Side-chain swaps in a minibinder designed against a peroxiredoxin

The starting design was a 71-residue minibinder modelled with its second and third helices lying against the target, a thioredoxin-dependent peroxiredoxin from Chloroflexota. All structures, and every gain, loss or lack of change described here, were computed rather than measured.

Target sequence: MTCASLISTVEEAADLSVEVGKQAPDFTLRDENNEKITLSELKGEPVVLMFYPLDFSPLCTTEHCSMRDSAHEQFAAAGARVYGISRDSRWTHHAFKEKENLPYSLLADMSGDVARAYGTWSEEAGVAERLTVVIGPDGVVRHLQRTENRGQERDHSESVAALQSASR

Starting binder sequence: GDDDDDDDDDDDEIYERVLREIMERYGNEDTREIFKLLRKDAKERGMSAKEAIRYMKDYFKSYSMVNYFDQ

A model of the two together, with the target as the first chain:
């Protein structure tokens, strides 16, 4: 059995899971304008990551519209940057952001590797699940909001409340 | 053999067939726009037509699963 002579990839993947009180896994992704966003370079500001399955899908659209219409203003008032993250390319993100008039950037996790690092990738569906991560200015995860399944709409007010508490 | 790389006309015909199949199975008002955007991405990433078609079909399989979760 030669598995013992190799670093187990399963153990490494499990060790990358996101957890409140720990540094958020770092990444570099491109936004809808093809500009690089590196999470660790955003220290000094709170960051909200909104993982979701796919642009243009009805429930994802509903969640993005409620973020646009209400929660984003509250996150921004607390000094936070908000990013949506899905497997969609920059082309799809750009079109979706323009169609829905979204006031925040969308990041292209086309390989799904960032979603895997955050423990929110569905291998069966080939998409990220619905996870919101609230990250403090020190890069530490302050709150995780998950739904039980892909069909449940996220209520962004939970993460807004968490950020307002953490920013104090 | 003699491998003819003049594929643009053949590629367009193949993509039209794939789009019709996708529209028939998954079609909604956004499907054509999504297909166009996927084709742009595949071209930017240098995919062959075969790779691009697999990419598009895999994407719409995921899209179907996301849209029909509660059905």
């Amino acid at each position: 059995m030669t598995c013992a002579s190799l670093i187990s990839t399963v153990e490494e993947a499990a060790d990358l899971s996101v957890e409140v009180g720990k540094q958020a896994p770092d990444f570099t992704l491109r936004d809808e304008n093809n500009e690089k966003i590196t999470l660790s370079e955003l220290k000094g500001e709170p960051v909200v990551l909104m993982f979701y399955p796919l642009d243009f899908s009805p429930l994802c659209t509903t969640e993005h519209c409620s973020m646009r219409d209400s929660a984003h203003e509250q996150f921004a008032a607390a000094g936070a940057r908000v990013y949506g993250i899905s497997r969609d390319s920059r082309w799809t993100h750009h079109a979706f952001k323009e169609k829905e008039n979204l006031p925040y950037s969308l990041l292209a996790d086309m390989s799904g590797d960032v979603a895997r690092a955050y423990g929110t990738w569905s291998e069966e569906a080939g998409v990220a699940e619905r996870l919101t991560v609230v990250i403090g200015p020190d890069g530490v995860v302050r709150h995780l909001q998950r739904t039980e399944n892909r069909g449940q709409e996220r209520d962004h007010s939970e993460s807004v409340a968490a950020l307002q508490s953490a920013s104090r | 053999g003699d491998d003819d790389d003049d594929d643009d006309d053949d590629d367009d015909e193949i993509y039209e067939r794939v789009l019709r199949e996708i529209m028939e199975r998954y079609g909604n008002e956004d499907t054509r726009e999504i297909f166009k955007l996927l084709r742009k991405d595949a071209k930017e990433r240098g995919m062959s037509a075969k790779e691009a078609i697999r990419y598009m079909k895999d994407y719409f399989k995921s899209y179907s699963m996301v849209n029909y979760f509660d059905q």

On binder helix 2, Asp30, Ile34 and Leu37 gathered around target Phe56, while Leu37, Lys40 and Glu44 lined target Trp91. On helix 3, Tyr59 and Tyr63 rested on target Leu54, Ser62 hydrogen-bonded to target Arg87, and Val66 and Phe69 reached target Arg150. Each variant was built on and compared with the reference, meaning the best design up to that point. Swaps always refer to the binder.

As a result of Asp30Thr, Glu44Gly and Ser62Gln, much of the predicted affinity was lost. The swaps removed the side chains that formed salt bridges with target Lys99 and Arg90, and lengthened the one bonded to target Arg87. Glycine may also have loosened helix 2. The variant could not be placed reliably, so its own contacts were unknown.

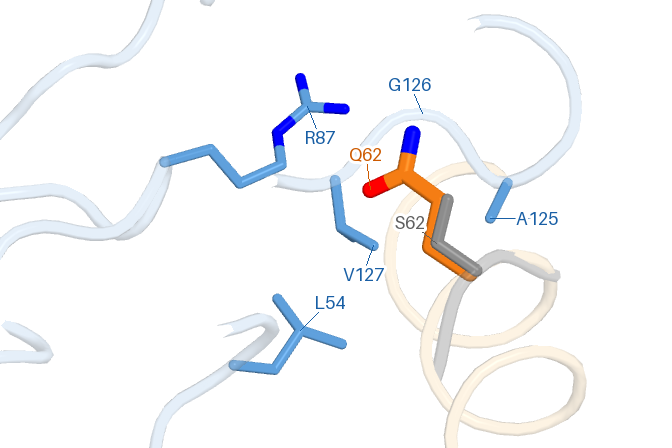
Ser62Gln near target Arg87 and Ala125, with the old side chain gray, the new one orange and target residues blue. Each close-up shows one of several predicted models, with close polar atoms joined by dashes; the text goes by what most predictions agree on, which may be fewer bonds.

Taken as a whole, the Leu37Asn, Asp41Ala and Tyr59Phe variant was expected to bind less tightly than the reference. Asn37 left the patch formed by target Phe56, Trp91, Thr92 and Ala95, and Phe59 lacked the hydroxyl for bonding to target Asp88. The binder shifted, perhaps because both anchors were gone, and Ala41 met target Ala95 instead of Ser89.

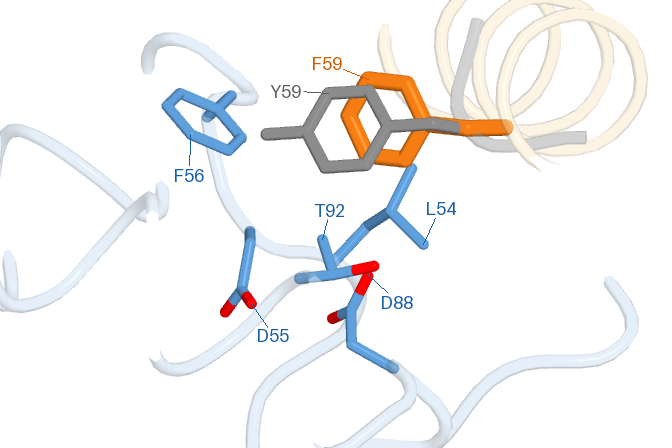
Tyr59Phe near target Leu54, Phe56 and Asp88, with the old binder laid onto the new pose.

In modelled binding, the Glu44Lys, Met65Lys and Val66Glu variant was severely impaired. Lys44 still touched target Trp91 but lost the hydrogen bond to it and the salt bridge to target Arg90. Lys65 bonded to the backbone of target Glu124, and Glu66 paired with target Arg130 and Arg150, yet these new polar contacts apparently could not offset the losses.

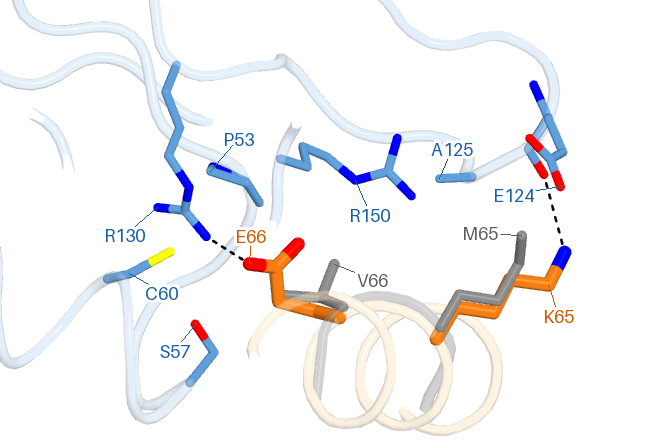
Val66Glu and Met65Lys near target Glu124, Arg130 and Arg150.

With Tyr63Asn, Met65His and Phe69Ala, predicted affinity fell steeply. Tyr63 had spanned target Leu54, Phe56 and Ser57 and bonded to the backbone there, whereas Asn63 reached only the leucine. His65 and Ala69 merely grazed the target, so reduced packing along helix 3 was a likely cause.

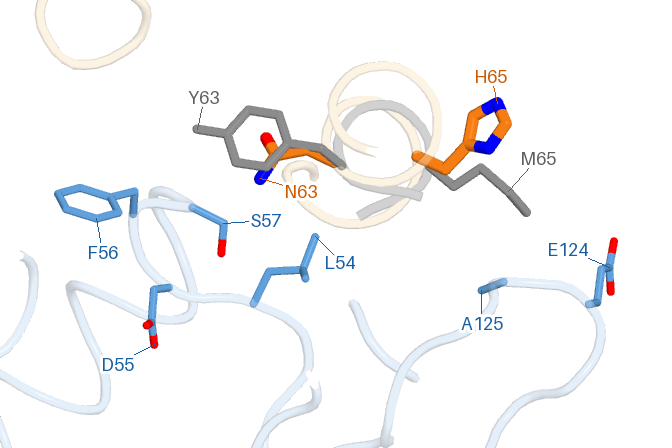
Tyr63Asn and Met65His near target Leu54, Phe56 and Glu124.

The variant combining Asp30Glu, Ile34Val and Glu44Pro was predicted to bind far less tightly than the reference. The two conservative swaps kept their contacts with target Phe56, and Glu30 still paired with target Lys99. Pro44 was the likelier liability, since it gave up the polar bonds to target Arg90 and Trp91, and proline tends to distort helices.

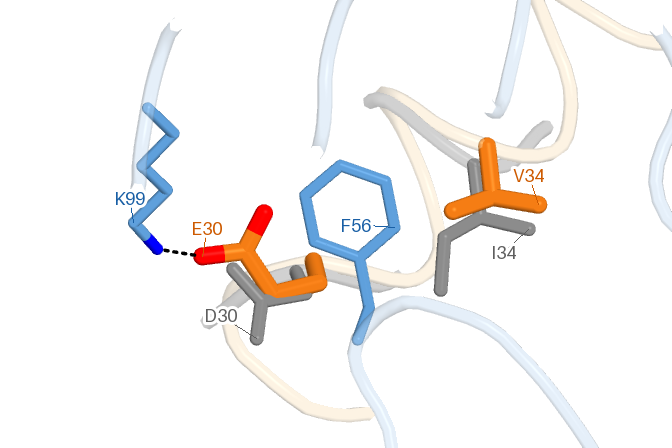
Asp30Glu and Ile34Val beside target Phe56 and Lys99.

Computed binding was greatly impaired in the Asp30Lys, Tyr59Glu and Phe69Tyr variant. No dependable pose emerged. Judging from the reference, Lys30 would have faced target Lys99 and Glu59 target Asp88, potentially turning two favorable pairings into repulsions.

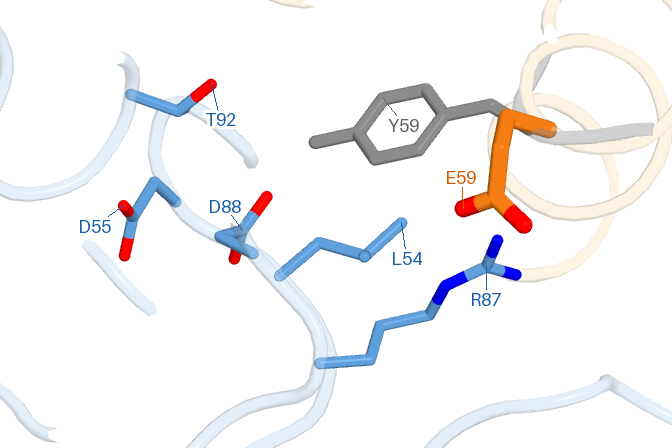
Tyr59Glu near target Leu54 and Asp88, with the variant laid onto the earlier design's pose.

As a result of Asp30Tyr, Tyr63Arg and Asp70Glu, predicted affinity was gained. Tyr30 lay against target Phe56 and Lys99, replacing a salt bridge with packing. Arg63 stayed on target Leu54 and bonded to the backbone of target Asp55, a role suited to a long hydrogen-bond donor. Asp70 had scarcely reached the target, but Glu70, one methylene longer, touched target Leu59 and paired with target Arg130. The contributions could not be separated, and all three swaps were carried into the new reference.

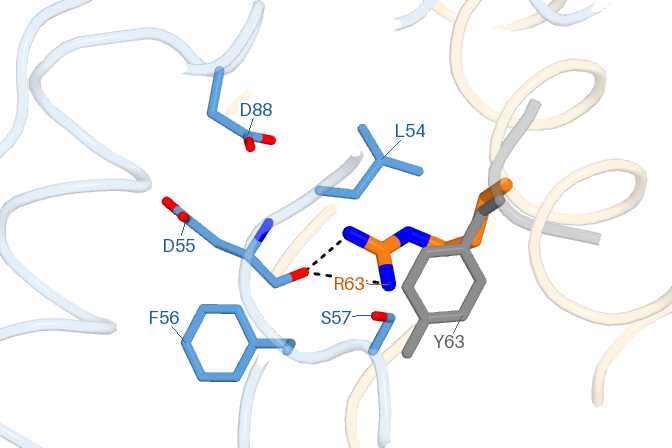
Tyr63Arg beside target Leu54, Asp55 and Phe56.

The Leu37His, Arg63Ile and Phe69Glu variant was expected to bind much more weakly than this new reference. His37 gained a hydrogen bond to target Thr92 but lost contact with target Ala95, and Ile63 could not bond to the backbone of target Asp55. Glu69 formed a salt bridge with target Arg150, which did not rescue the combination.

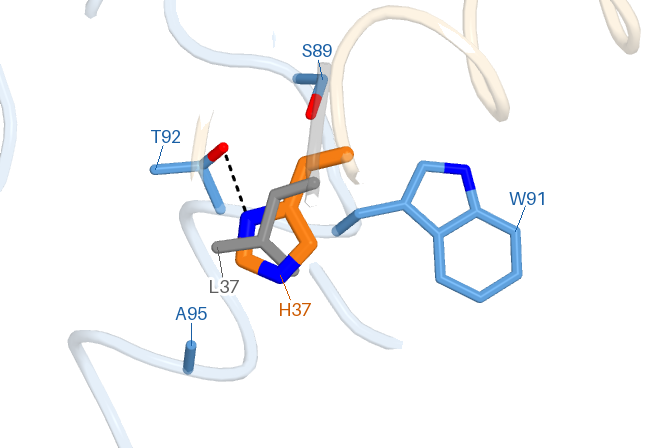
Leu37His among target Trp91, Thr92 and Ala95.

In predicted binding, the Val18Ala, Tyr30Asp and Arg63Leu variant was impaired. Asp30 recovered its salt bridge with target Lys99, while Leu63 lay on target Leu54 and Ser57 without a backbone bond. This suggested that Tyr30, Arg63 or both had been useful. Position 18, on helix 1, made no lasting target contact, although an effect on the binder's fold remained possible.

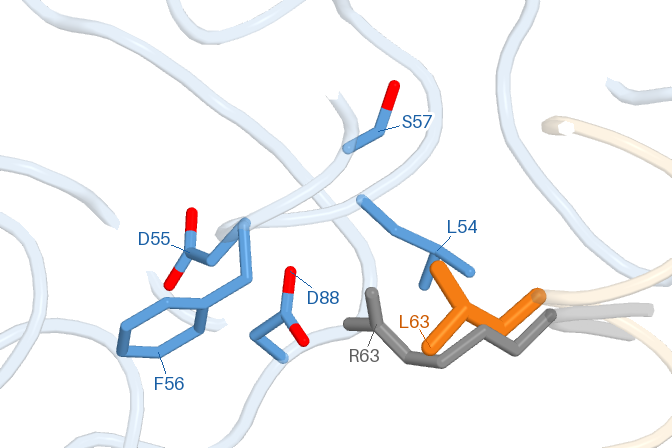
Arg63Leu beside target Leu54, Asp55 and Ser57.

With Lys40Met, Asp58Gln and Glu70Thr, computed affinity was neither appreciably gained nor lost, and the reference was kept. Met40 lay against target Trp91 as the lysine had. Gln58 and Thr70 gave up salt bridges to target Arg87 and Arg130, respectively, so either those pairs added little or the methionine made up for them.

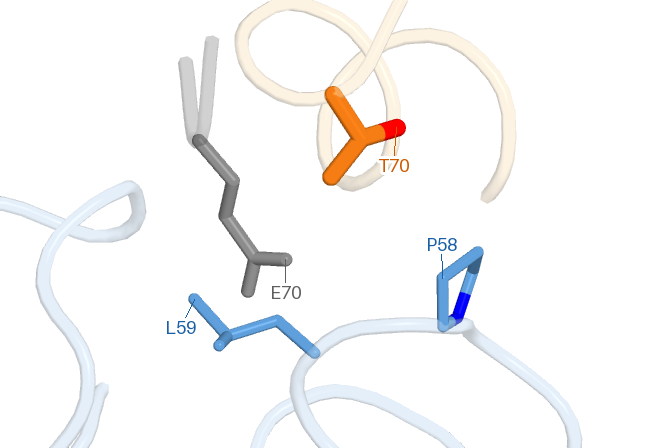
Glu70Thr near target Pro58 and Leu59, with the old binder laid onto the new pose.

Taken together, Asp41Tyr, Glu44Tyr and Phe69Asn were predicted to make binding far weaker than in the reference. Tyr41 spread over target Ser89, Trp91 and Met110, but Tyr44 lost the polar bonds to target Arg90 and Trp91, and Asn69 only brushed target Arg150. Extra aromatic surface seemed a poor substitute for those contacts.

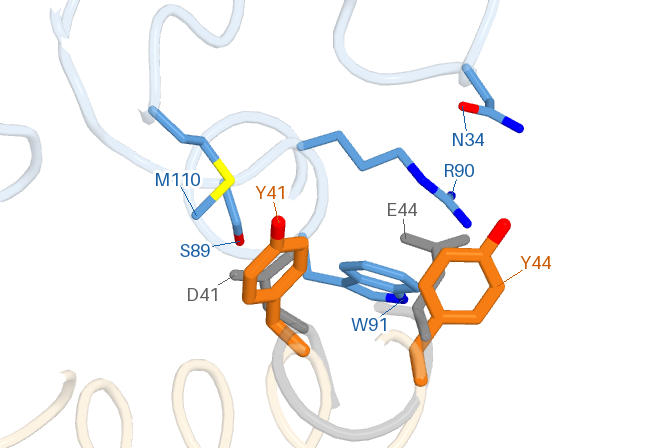
Asp41Tyr and Glu44Tyr near target Arg90, Trp91 and Met110.

Modelled binding was improved in the Asp41Asn, Asn67Ile and Phe69Glu variant, which became the reference. Asn41 stayed on target Ser89, and Ile67 only skimmed target Ser57 and Pro58. Glu69 replaced aromatic packing against target Arg150 with a salt bridge, while binder Arg63 gained packing and a backbone bond at target Phe56. Charge pairing plausibly helped, but Glu69 had also appeared in a much poorer variant and could not be credited alone.

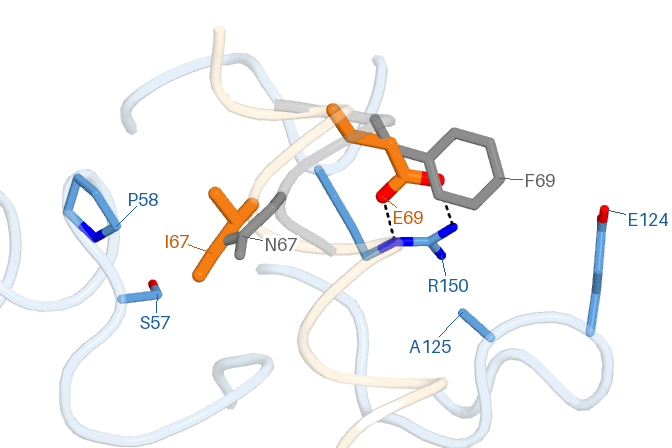
Phe69Glu and Asn67Ile near target Ser57, Pro58 and Arg150.

As a result of Lys40Arg, Asp58Leu and Arg63Ile, predicted affinity declined. Arg40 remained on target Trp91, Leu58 lost the salt bridge to target Arg87, and Ile63 lost the backbone bonds to target Asp55 and Phe56. Because Asp58 had earlier been replaced without net cost, the loss of Arg63 was the more probable explanation.

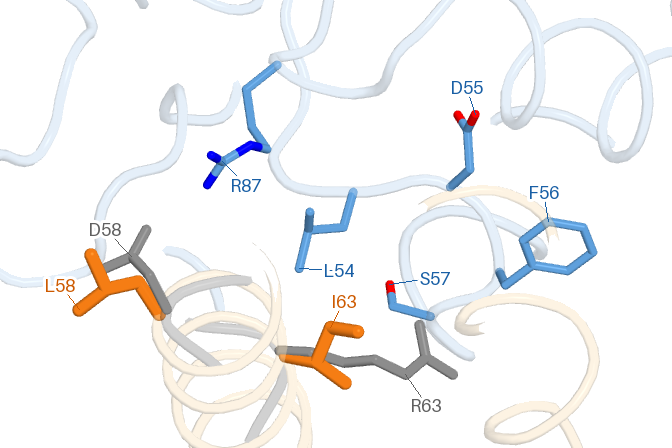
Arg63Ile and Asp58Leu near target Asp55, Phe56 and Arg87.

The Leu37Ser, Glu44Leu and Arg63Thr variant was expected to bind far less tightly than the reference. Its position on the target was left uncertain. The swaps shrank a hydrophobic contact with target Trp91, removed the charge facing target Arg90 and shortened the side chain that reached the target backbone, probably undermining the grip of both helices.

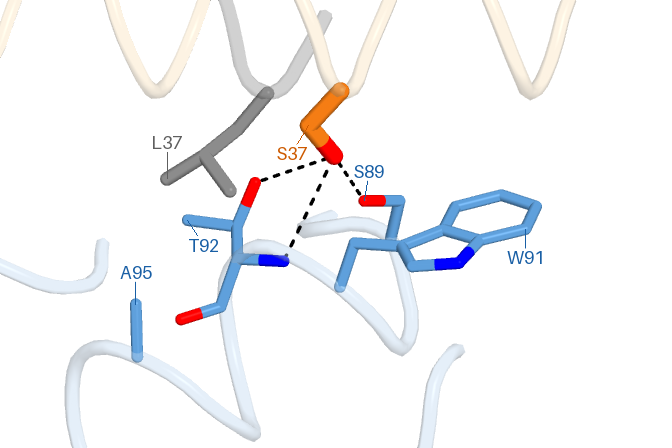
Leu37Ser near target Trp91, Thr92 and Ala95.

In computed binding, the Tyr59Phe, Arg63Met and Glu69Leu variant was heavily impaired. Each nonpolar replacement found packing partners, but the bonds to target Asp88, Arg150 and the backbone of Asp55 and Phe56 disappeared. The binder moved, drawing its Leu37 off target Trp91 and Thr92, which suggested that those polar contacts had helped hold it in register.

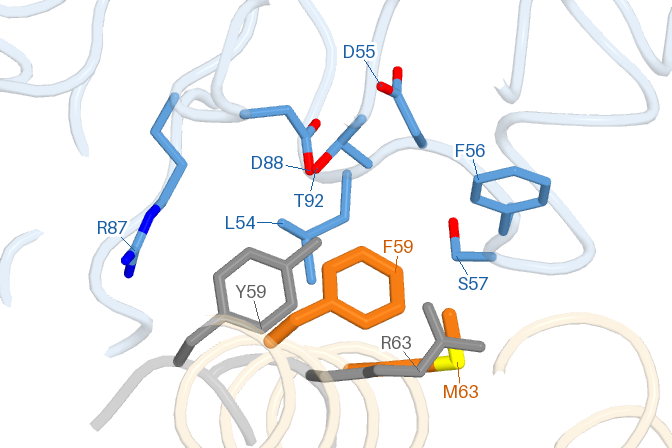
Tyr59Phe and Arg63Met near target Asp55, Phe56 and Asp88.

With Val18Ala, Ser62Ile and Arg63Met, modelled affinity was reduced. Ile62 and Met63 offered only packing where their predecessors had hydrogen-bonded to target Arg87 and the backbones of target Ala125, Asp55 and Phe56. Ala18 had no persistent target contact. The binder again shifted and its Leu37 left target Trp91, so retaining Tyr59 was apparently not enough to fix the pose.

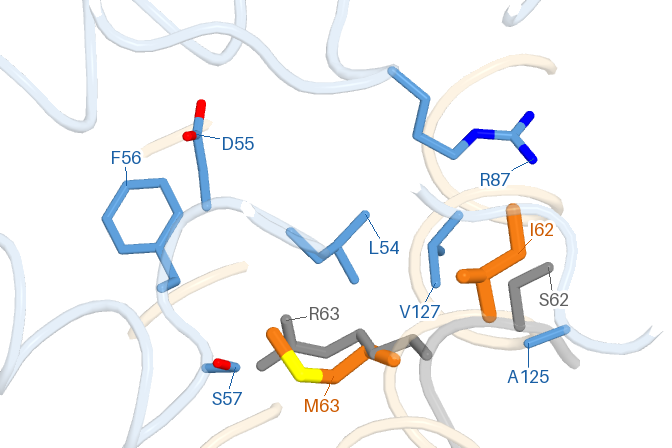
Arg63Met and Ser62Ile near target Leu54, Phe56, Arg87 and Ala125.

The variant carrying Tyr30Leu, Glu44Leu and Ile67Val was predicted to bind much less tightly than the reference. There was no trustworthy pose to inspect. Leucine could reproduce neither the hydrogen bond from Tyr30 to target Lys99 nor the bonds from Glu44 to target Arg90 and Trp91. The marginal contact at position 67 probably mattered less.

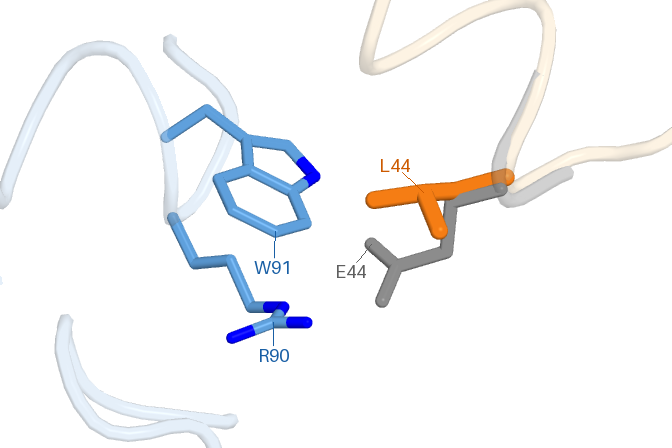
Glu44Leu beside target Arg90 and Trp91, with the variant laid onto the earlier design's pose.

Predicted binding was sharply impaired in the Glu44Asp, Tyr59Phe and Ser62Thr variant. Although every swap was conservative, the binder could not be positioned with confidence. Aspartate may have been too short to engage target Arg90 and Trp91 together, phenylalanine had no hydroxyl for target Asp88, and threonine may have crowded the space by target Arg87.

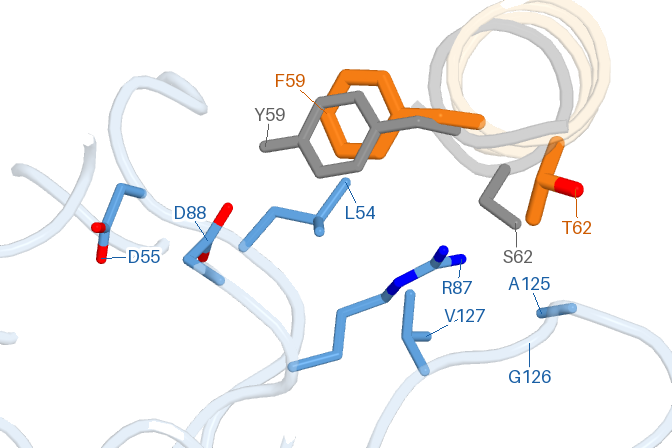
Tyr59Phe and Ser62Thr near target Arg87, Asp88 and Ala125, with the variant laid onto the earlier design's pose.

As a result of Lys40Arg, Asn41Gln and Glu70Gly, a great deal of predicted affinity was lost. Arg40 stayed on target Trp91 and Gln41 added a hydrogen bond to it, but Gly70 surrendered bonds to target Ser57, Leu59 and Arg130. Since threonine had been tolerated at position 70 in an earlier reference, the missing contacts were an incomplete explanation. Glycine may have frayed helix 3, or the larger side chains may have disturbed helix 2, where Leu37 lost touch with target Ala95.

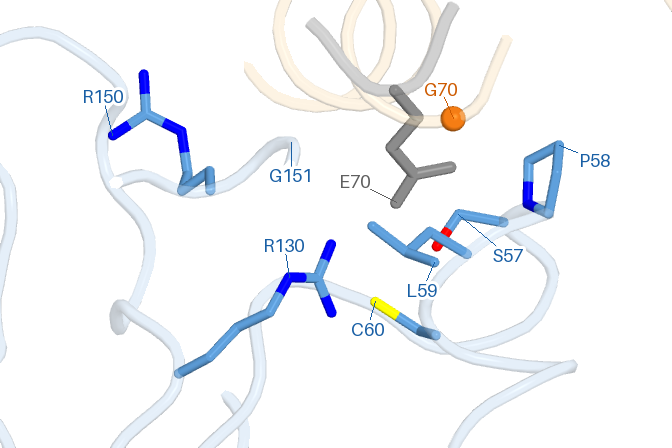
Glu70Gly near target Ser57, Leu59 and Arg130.

The best design overall carried Asp30Tyr, Asp41Asn, Tyr63Arg, Asn67Ile, Phe69Glu and Asp70Glu. It was predicted to bind better than the starting design, and its interface was modelled with confidence.

Final binder sequence: GDDDDDDDDDDDEIYERVLREIMERYGNEYTREIFKLLRKNAKERGMSAKEAIRYMKDYFKSRSMVIYEEQ

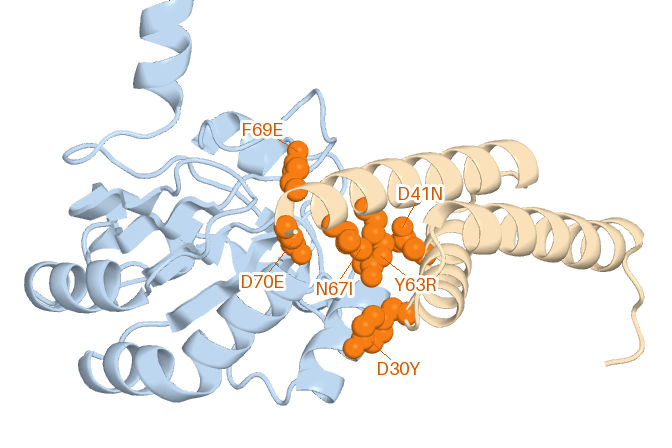
The whole final complex, with the target pale blue, the binder pale orange and the side chains that differ from the start as orange spheres.

On binder helix 2, the predictions favored glutamate at position 44, bonding to both target Arg90 and Trp91. Every variant that replaced it fared far worse, though always alongside other swaps. They also favored hydrophobic Leu37 against target Trp91, Thr92 and Ala95, with Tyr30 and Ile34 covering target Phe56 and a compact polar residue at position 41 beside target Ser89.

On helix 3, the predictions favored side chains that make specific hydrogen bonds: Tyr59 for target Asp88, the small Ser62 for target Arg87 and the Ala125 backbone, and Arg63 for the backbone of target Asp55 and Phe56. Met65 and Val66 supplied packing, and glutamates at positions 69 and 70 complemented target Arg150 and Arg130, although positions 40, 58 and 70 accepted one joint replacement. The predictions disfavored exchanging the polar anchors for purely nonpolar packing, setting like charges opposite each other, and putting glycine or proline into the contact helices.